# Designing a minibinder against an ascorbate-specific PTS EIIA component

The binder covers a largely helical surface, bordered by strands and loops, on the ascorbate-specific PTS system EIIA component from Weissella. The sequence shown may be one domain of that protein.

Target: MLKKLLNEKTIQISDDLFDRKDWRKAITVAAQPLLEECVIKSTYVEAMIKNVEEAGPYINIGPKIALAHAKSSNDVNQVGISLLKTNSAVDLVNAEHPVTLWFVLAAPDDTSHLKLLQELTQLLMDKDLLLQLNEASTIRAIADIIESVNIK

Starting 92-residue binder: QFLSKENLKKFKKEVLKLFKKEKKKLKDEKEKLIVDVLEEIFKDFAKAVEKDPKLFDILFRIIRRIFFDILSPKLREFFEELYDIYEKFRKN

Computed backbone of the complex, before any changes:
């Protein structure tokens, strides 16, 4: 499920220098492939940003990794995931939470994405794959790493 | 702090026992699916920690952050029991 949904159409590498403090832009840009494919509505992007504004940097799930997610609603048409790798770290809320890997996750209900969550967890538990993701310089290289995830 | 091989074995045994107990209690199909996925993840977690014990704390926190929002009240109680086992072995 992960390699089917996270591919060259949903993976981005930022060539632009983001403002180090502009985490709202990082989330918005990370969500763009899902907006373009009509997986989510723009109100879903607004909901993710509002959640971080209200609750702080809780989406920081590992070293330099964020997983942006909002509650399932009419704003999501199907299960989707996207990834933005920023060339320079962007501070999520404050300087204690620098992020270079921005995952966006969307699901129309609470159970349709369980397989995707299992697979994503397997990726995040693999230090060698995370190191490869951080070192990758092309979208194809990132896609190859995702396709190599040994999911059983 | 690092888990000894013996403590990791005890942790795995307690966690598997807890999953077995919870699966016998569940009637709801959504809850069964969530618990089945968590059990597979904890099997993979145990393998990862066996290879690199430094991962114990960080991997448990990742699993908690990923799954907590989809847990029903019953499953949140179950996850609190998992957390109690984790804390027992994290602190020595």
């Amino acid at each position: 499920m992960l390699k089917k949904l996270l591919n060259e159409k949903t993976i981005q590498i930022s060539d632009d220098l983001f403002d180090r403090k502009d985490w709202r832009k990082a989330i918005t840009v990370a969500a763009q492939p899902l907006l373009e494919e009509c997986v989510i509505k723009s109100t879903y992007v607004e909901a993710m940003i509002k959640n971080v504004e209200e609750a702080g940097p809780y989406i920081n799930i590992g070293p330099k990794i964020a997983l942006a997610h909002a509650k399932s609603s009419n704003d999501v048409n199907q299960v989707g995931i996207s990834l933005l790798k920023t060339n320079s770290a962007v501070d999520l809320v404050n300087a204690e939470h620098p992020v270079t890997l921005w995952f966006v996750l969307a699901a129309p209900d609470d159970t349709s994405h369980l397989k995707l969550l299992q697979e994503l967890t397997q990726l995040l538990m693999d230090k060698d794959l995370l190191l490869q993701l951080n070192e990758a310089s092309t979208i194809r290289a990132i896609a190859d790493i995702i396709e190599s995830v040994n999911i059983k | 702090q690092f888990l000894s091989k013996e403590n990791l074995k005890k942790f795995k045994k307690e966690v598997l026992k807890l999953f077995k107990k919870e699966k016998k209690k569940l009637k709801d199909e959504k809850e069964k699916l969530i618990v089945d996925v968590l059990e597979e993840i904890f099997k993979d977690f145990a393998k990862a920690v066996e290879k690199d014990p430094k991962l114990f704390d960080i991997l448990f926190r990742i699993i908690r952050r990923i799954f907590f929002d989809i847990l029903s009240p019953k499953l949140r109680e179950f996850f609190e029991e998992l957390y109690d086992i984790y804390e027992k072995f994290r602190k020595n």

Every structure and binding outcome here is computed rather than measured. Each design makes several swaps in the parent sequence, meaning the best binder so far, so no outcome can be assigned to a single swap.

## Around target Met125 and Lys127

Design 1. What do Phe45Val, Leu55Trp and Ile70Asn do together?

Result: Computed binding goes down, and no reliable pose emerges. In the parent, binder Phe45 grazes target Met125, Leu55 rests against target Lys127, and Ile70 brushes target Leu114, Leu117 and their neighbors. A shorter side chain at 45 and a polar one at 70 may weaken these nonpolar contacts.

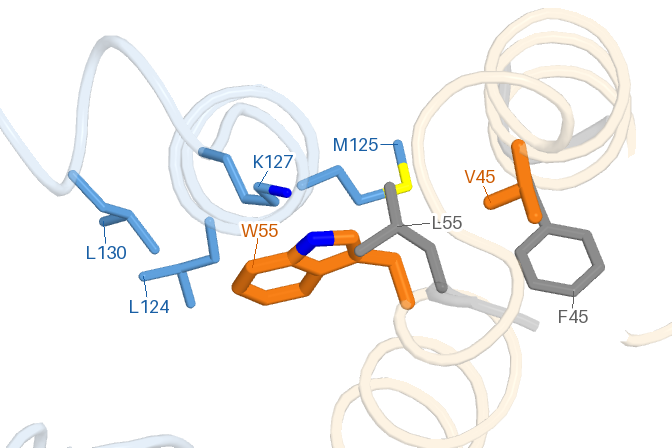
Leu55Trp and Phe45Val are overlaid on the parent's pose near target Met125 and Lys127, with old side chains gray, new ones orange and target residues blue. In every panel, a dashed line is a polar contact in that particular model; the text goes by what most predictions agree on, which may be fewer bonds.

Design 2. How does Leu55Trp fare alongside Lys30Phe?

Result: The pair is computed to be strongly unfavorable, with no dependable placement. Binder Lys30 and Leu55 originally lie against target Thr111 and Lys127. These polar neighbors may offer little shelter for large aromatic rings.

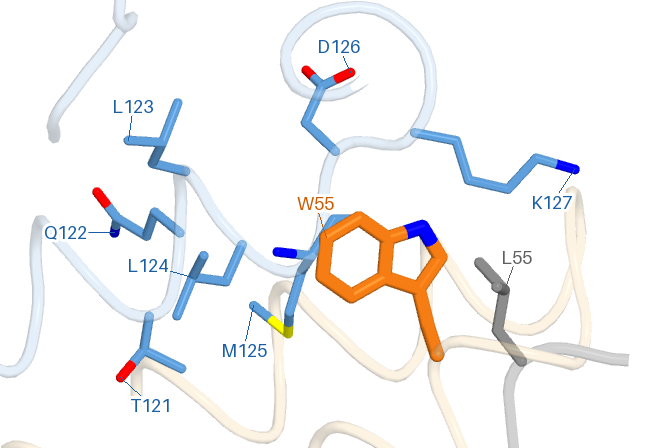
Leu55Trp is overlaid on the parent's pose beside target residues Thr121 through Lys127.

## Along the target helix from Leu114 to Gln122

Design 3. What follows from Val37Phe and Ile66Ser?

Result: Computed binding goes down sharply, leaving the pose uncertain. In the parent, binder Val37 sits against target Leu114, while Ile66 covers target Leu117 and Thr121. Phenylalanine may crowd the first site, and small, polar serine may leave the second underfilled.

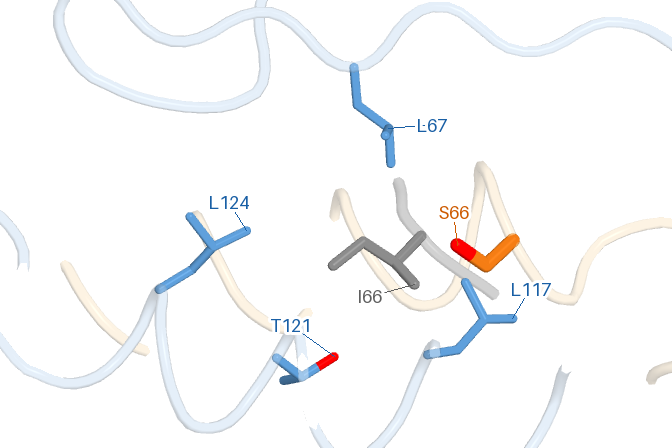
Ile66Ser is overlaid on the parent's pose near target Leu67, Leu117 and Thr121.

Design 4. What about Leu33His, Ile34Val and Ile70Arg?

Result: These swaps are computed to be unfavorable, and the binder finds no convincing position. Its Leu33 and Ile34 both cover target Leu114 in the parent. The swaps may thin that cover while bringing a charge near the leucines that binder Ile70 brushes.

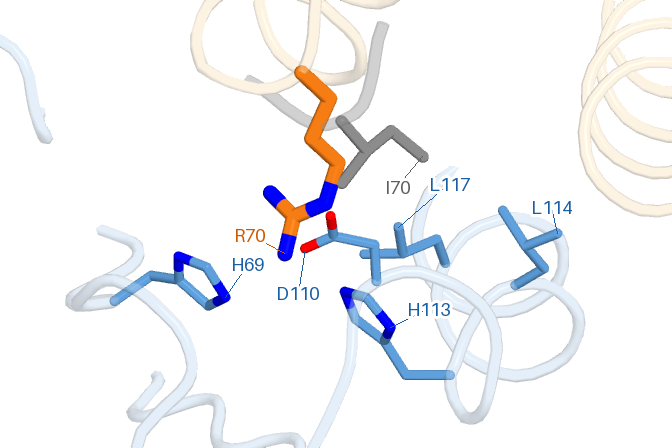
Ile70Arg is overlaid on the parent's pose near target His69, His113, Leu114 and Leu117.

Design 5. How do Phe45Tyr and Ile66Trp affect the complex?

Result: Computed binding goes down, without a trustworthy pose. Tyrosine adds a hydroxyl to the ring that grazes target Met125. Tryptophan may be too bulky for isoleucine's place against target Leu117 and Thr121.

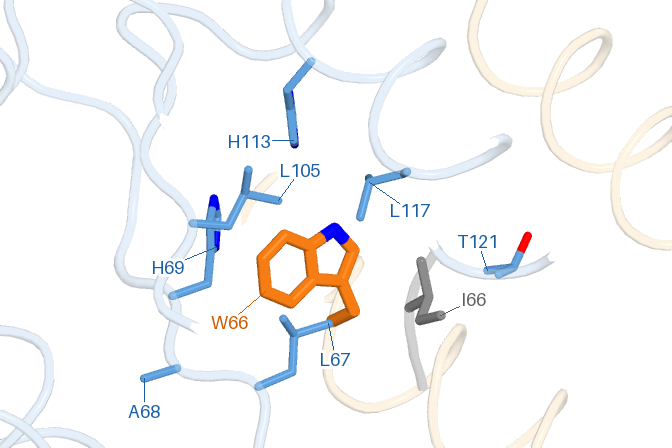
Ile66Trp is shown with target Leu67, His69, Leu117 and Thr121.

Design 6. What happens with Ile34Asp and Asp44Trp?

Result: The combination is computed to be very unfavorable, and its placement is unresolved. Aspartate puts a charge where isoleucine meets target Leu114, potentially a costly mismatch. Tryptophan removes the carboxylate that hydrogen-bonds to target Gln122.

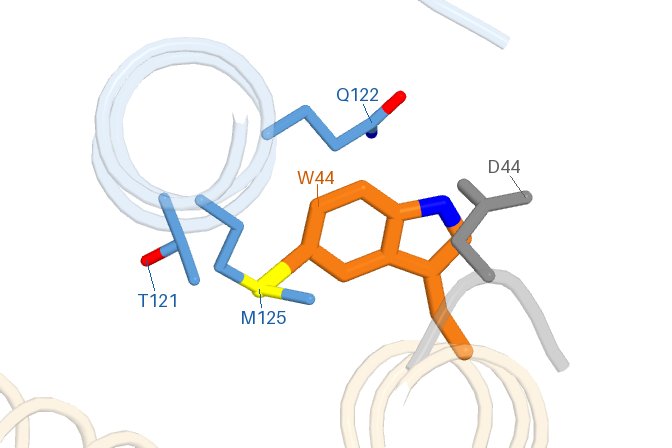
Asp44Trp appears beside target Thr121, Gln122 and Met125.

## The target's helix end and nearby loops

Design 7. What is the effect of Leu59Tyr and Asp69Gln?

Result: Computed binding goes up substantially, and this becomes the parent sequence. Binder Tyr59 keeps leucine's contact with target Met125 and adds a hydrogen bond to its backbone, a pairing that suits a ring tipped with a hydroxyl. Gln69 brushes target Tyr58 and His69, whereas aspartate has no lasting contact. Binder Phe45 also settles against target Met125, and Leu33 against target Thr111.

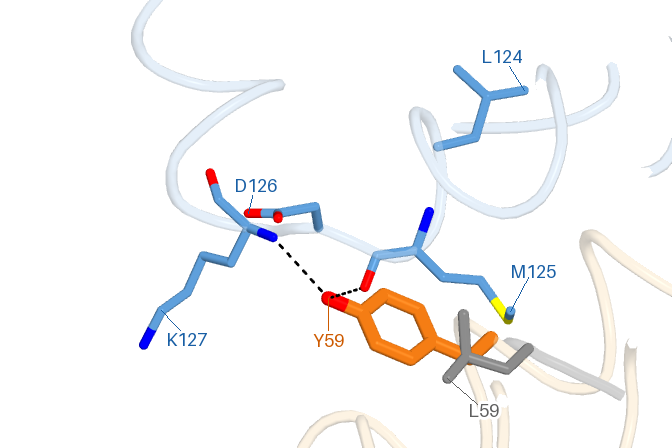
Leu59Tyr is shown against target Leu124, Met125, Asp126 and Lys127.

Design 8. How does this parent respond to Glu40Asn, Arg65Lys and Phe67Glu?

Result: Computed binding goes down steeply, with no credible pose. In the parent, binder Glu40 only skims target Gln118, Arg65 leans on target Ile61, and Phe67 has no persistent contact. Lysine may fit the target's loop less well, or glutamate may disturb the binder's own packing.

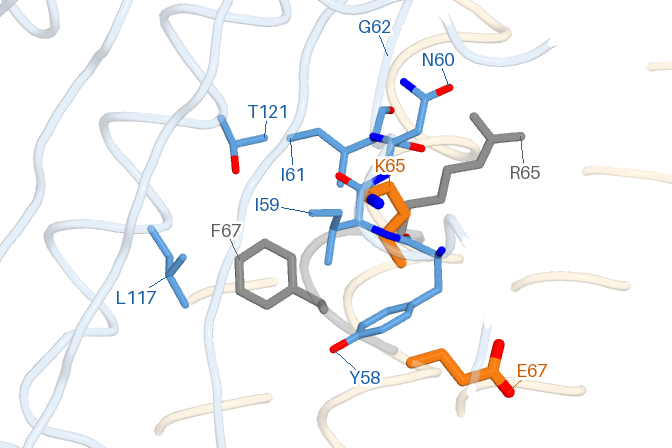
Arg65Lys and Phe67Glu are overlaid on the parent's pose near target Asn60, Ile61 and Leu117.

Design 9. What comes of Val37Trp, Asp52Lys and Leu55Asp?

Result: The set is computed to be highly unfavorable. Binder Trp37 extends valine's contact with target Leu114 to Lys115 and Gln118. The salt bridge to target Lys127 moves from binder Asp52 to Asp55, while Lys52 scarcely reaches it. Repulsion between the lysines or crowding by tryptophan could outweigh the new contacts.

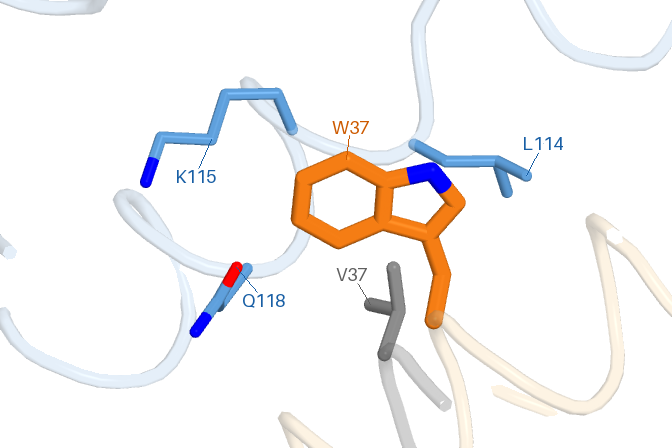
Val37Trp is drawn with target Leu114, Lys115 and Gln118.

## Across target Leu114, Leu124 and Met125

Design 10. Where do Ile34Phe, Ile62Leu and Phe67Ala lead?

Result: Computed binding goes down. Binder Phe34 retains the contact with target Leu114 and adds Asp110, while Leu62 meets target Leu124 just as isoleucine does. Neither residue at binder position 67 touches the target steadily. These contacts do not explain the decline.

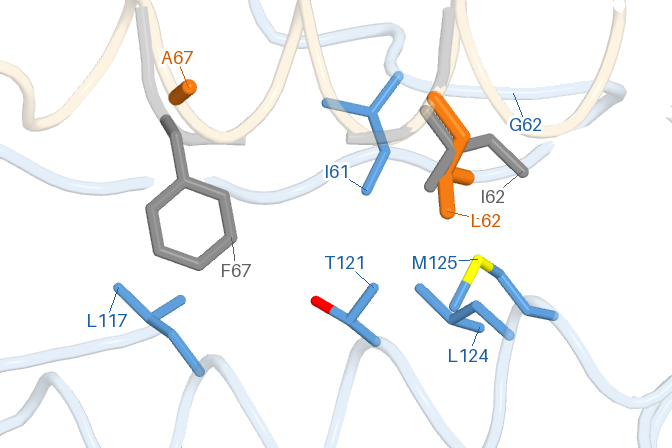
Ile62Leu and Phe67Ala are shown near target Ile61, Leu117 and Leu124.

Design 11. What do Val37Ile, Tyr59Asp and Arg65Ser bring?

Result: They are computed to be strongly unfavorable, and the pose is unreliable. Isoleucine adds bulk beside target Leu114. Aspartate and serine are probably too short to replace tyrosine against target Met125 and arginine against target Ile61.

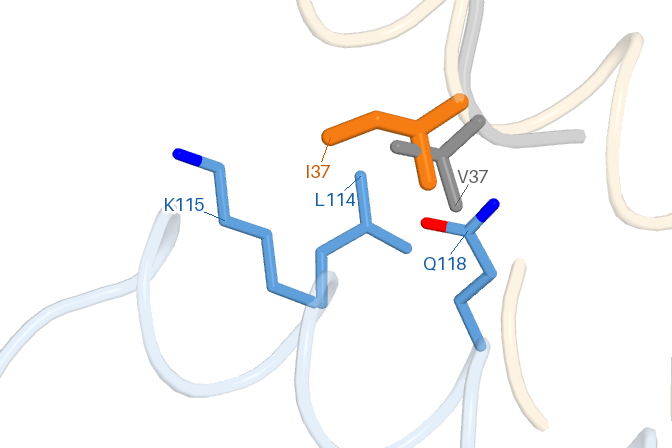
Val37Ile appears with target Leu114, Lys115 and Gln118.

Design 12. How do Lys30Gln, Asp44Asn and Tyr59Arg compare with the parent?

Result: Computed binding goes down by a wide margin. Binder Gln30 still meets target Thr111, and Arg59 preserves both the packing and the backbone hydrogen bond at target Met125. Asn44 loses aspartate's hydrogen bond to target Gln122, although the parent may not depend on it. Each swap also changes charge, so similar contacts may conceal different electrostatics.

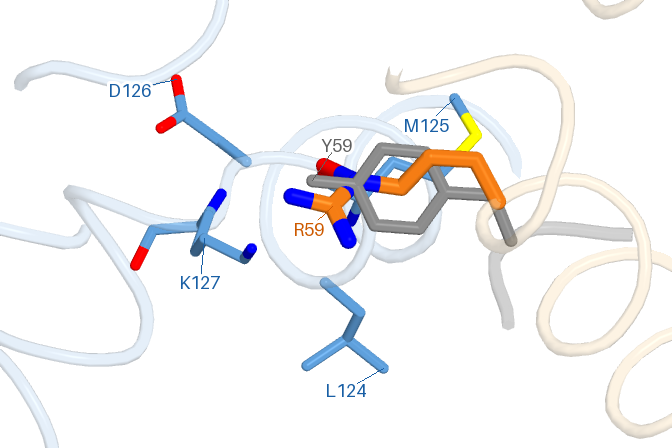
Tyr59Arg is shown beside target Leu124, Met125 and Lys127.

Design 13. What happens under Tyr59Phe, Ile62Leu and Ile66Thr?

Result: The trio is computed to be very unfavorable, with no secure placement. Phenylalanine lacks the hydroxyl that can bond to the backbone of target Met125. The other swaps reshape the side chain against target Leu124 and shrink the one against target Thr121, which may loosen the fit.

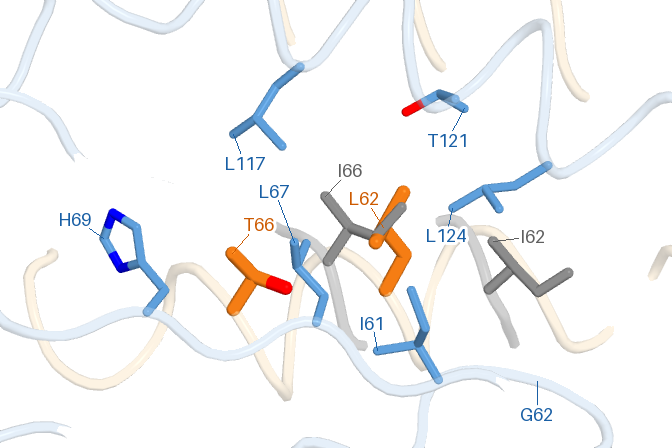
Ile62Leu and Ile66Thr are drawn among target Ile61, Leu67, Thr121 and Leu124.

## Around target His69 and Leu117

Design 14. What is the outcome of Ile34Gln, Arg64Tyr and Ile70Val?

Result: Computed binding goes up, and the parent sequence takes on all three swaps. Binder Gln34 still lies against target Leu114 and adds a hydrogen bond to the backbone of target Asp110, as its length and neutral amide allow. Val70 nestles against target His69 and Leu117, perhaps fitting better than the loosely touching isoleucine. Binder position 64 has no lasting target contact before or after. Elsewhere, binder Ile66 gains target Leu67 and Gln69 settles on target Tyr58, while Asp44 loses its hydrogen bond to target Gln122.

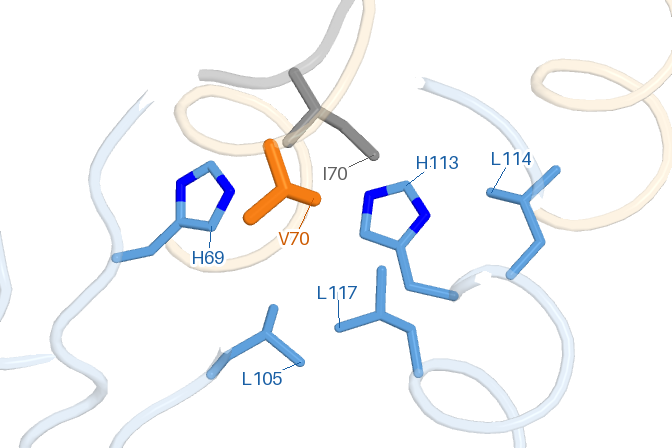
Ile70Val is shown with target His69, Leu105, His113 and Leu117.

Design 15. How do Val37Ile, Ile66Thr and Phe67Tyr perform?

Result: The swaps are computed to be unfavorable. Binder Ile37 keeps valine's contacts with target Leu114 and Gln118. Tyr67 stays against target Leu117 and adds backbone hydrogen bonding at Leu117 and Gln118. Binder Lys30 gains a salt bridge to target Asp110, and Asp44 recovers its bond to target Gln122. However, Thr66 only grazes target Ile61 and Leu67, where isoleucine packs, and that loss may outweigh the polar gains.

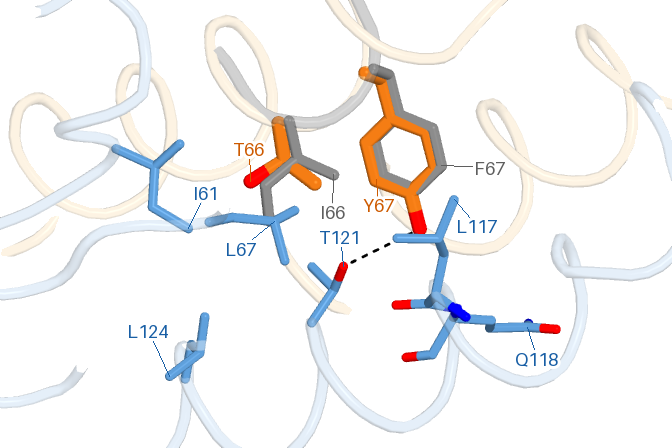
Ile66Thr and Phe67Tyr appear near target Ile61, Leu67, Leu117 and Gln118.

## What the target wants from a binder

Design 14 is the best overall, with a confidently predicted interface and computed binding far above the start. It carries Ile34Gln, Leu59Tyr, Arg64Tyr, Asp69Gln and Ile70Val.

Final binder: QFLSKENLKKFKKEVLKLFKKEKKKLKDEKEKLQVDVLEEIFKDFAKAVEKDPKLFDIYFRIIYRIFFQVLSPKLREFFEELYDIYEKFRKN

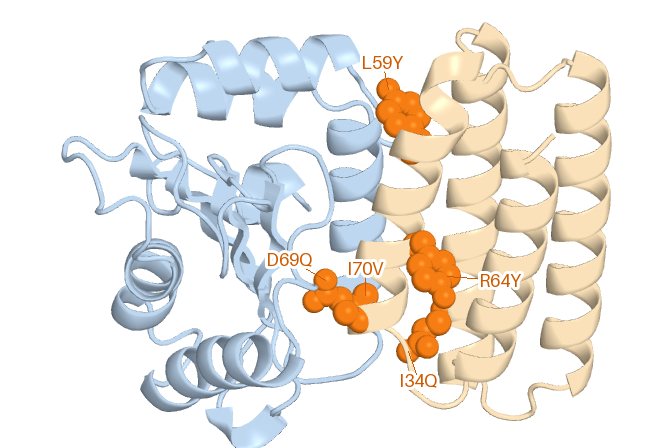
The final complex shows the target in pale blue and the binder in pale orange, with side chains that differ from the start as orange spheres.

The predictions favor a nonpolar center with moderately sized side chains. Binder Leu33 and Val37 cover target Leu114, Ile62 meets target Leu124, Ile66 fits target Ile61 and Leu67, and Phe67 and Val70 meet target Leu117. Binder Phe45 and Ile63 rest on target Met125.

At the edges, the predictions favor side chains that both pack and hydrogen-bond to the target's backbone: binder Gln34 at target Asp110, Tyr59 at target Met125 and Lys127, and Arg65 at target Asn60. Acidic binder Asp52 complements target Lys127, and neutral Gln69 lies against target Tyr58.

With the caveat that swaps always come in groups, the predictions argue against enlarging binder Val37, replacing Ile66 with a small polar residue or tryptophan, putting tryptophan at 55, or giving up Tyr59. Additional contacts alone do not ensure better computed binding.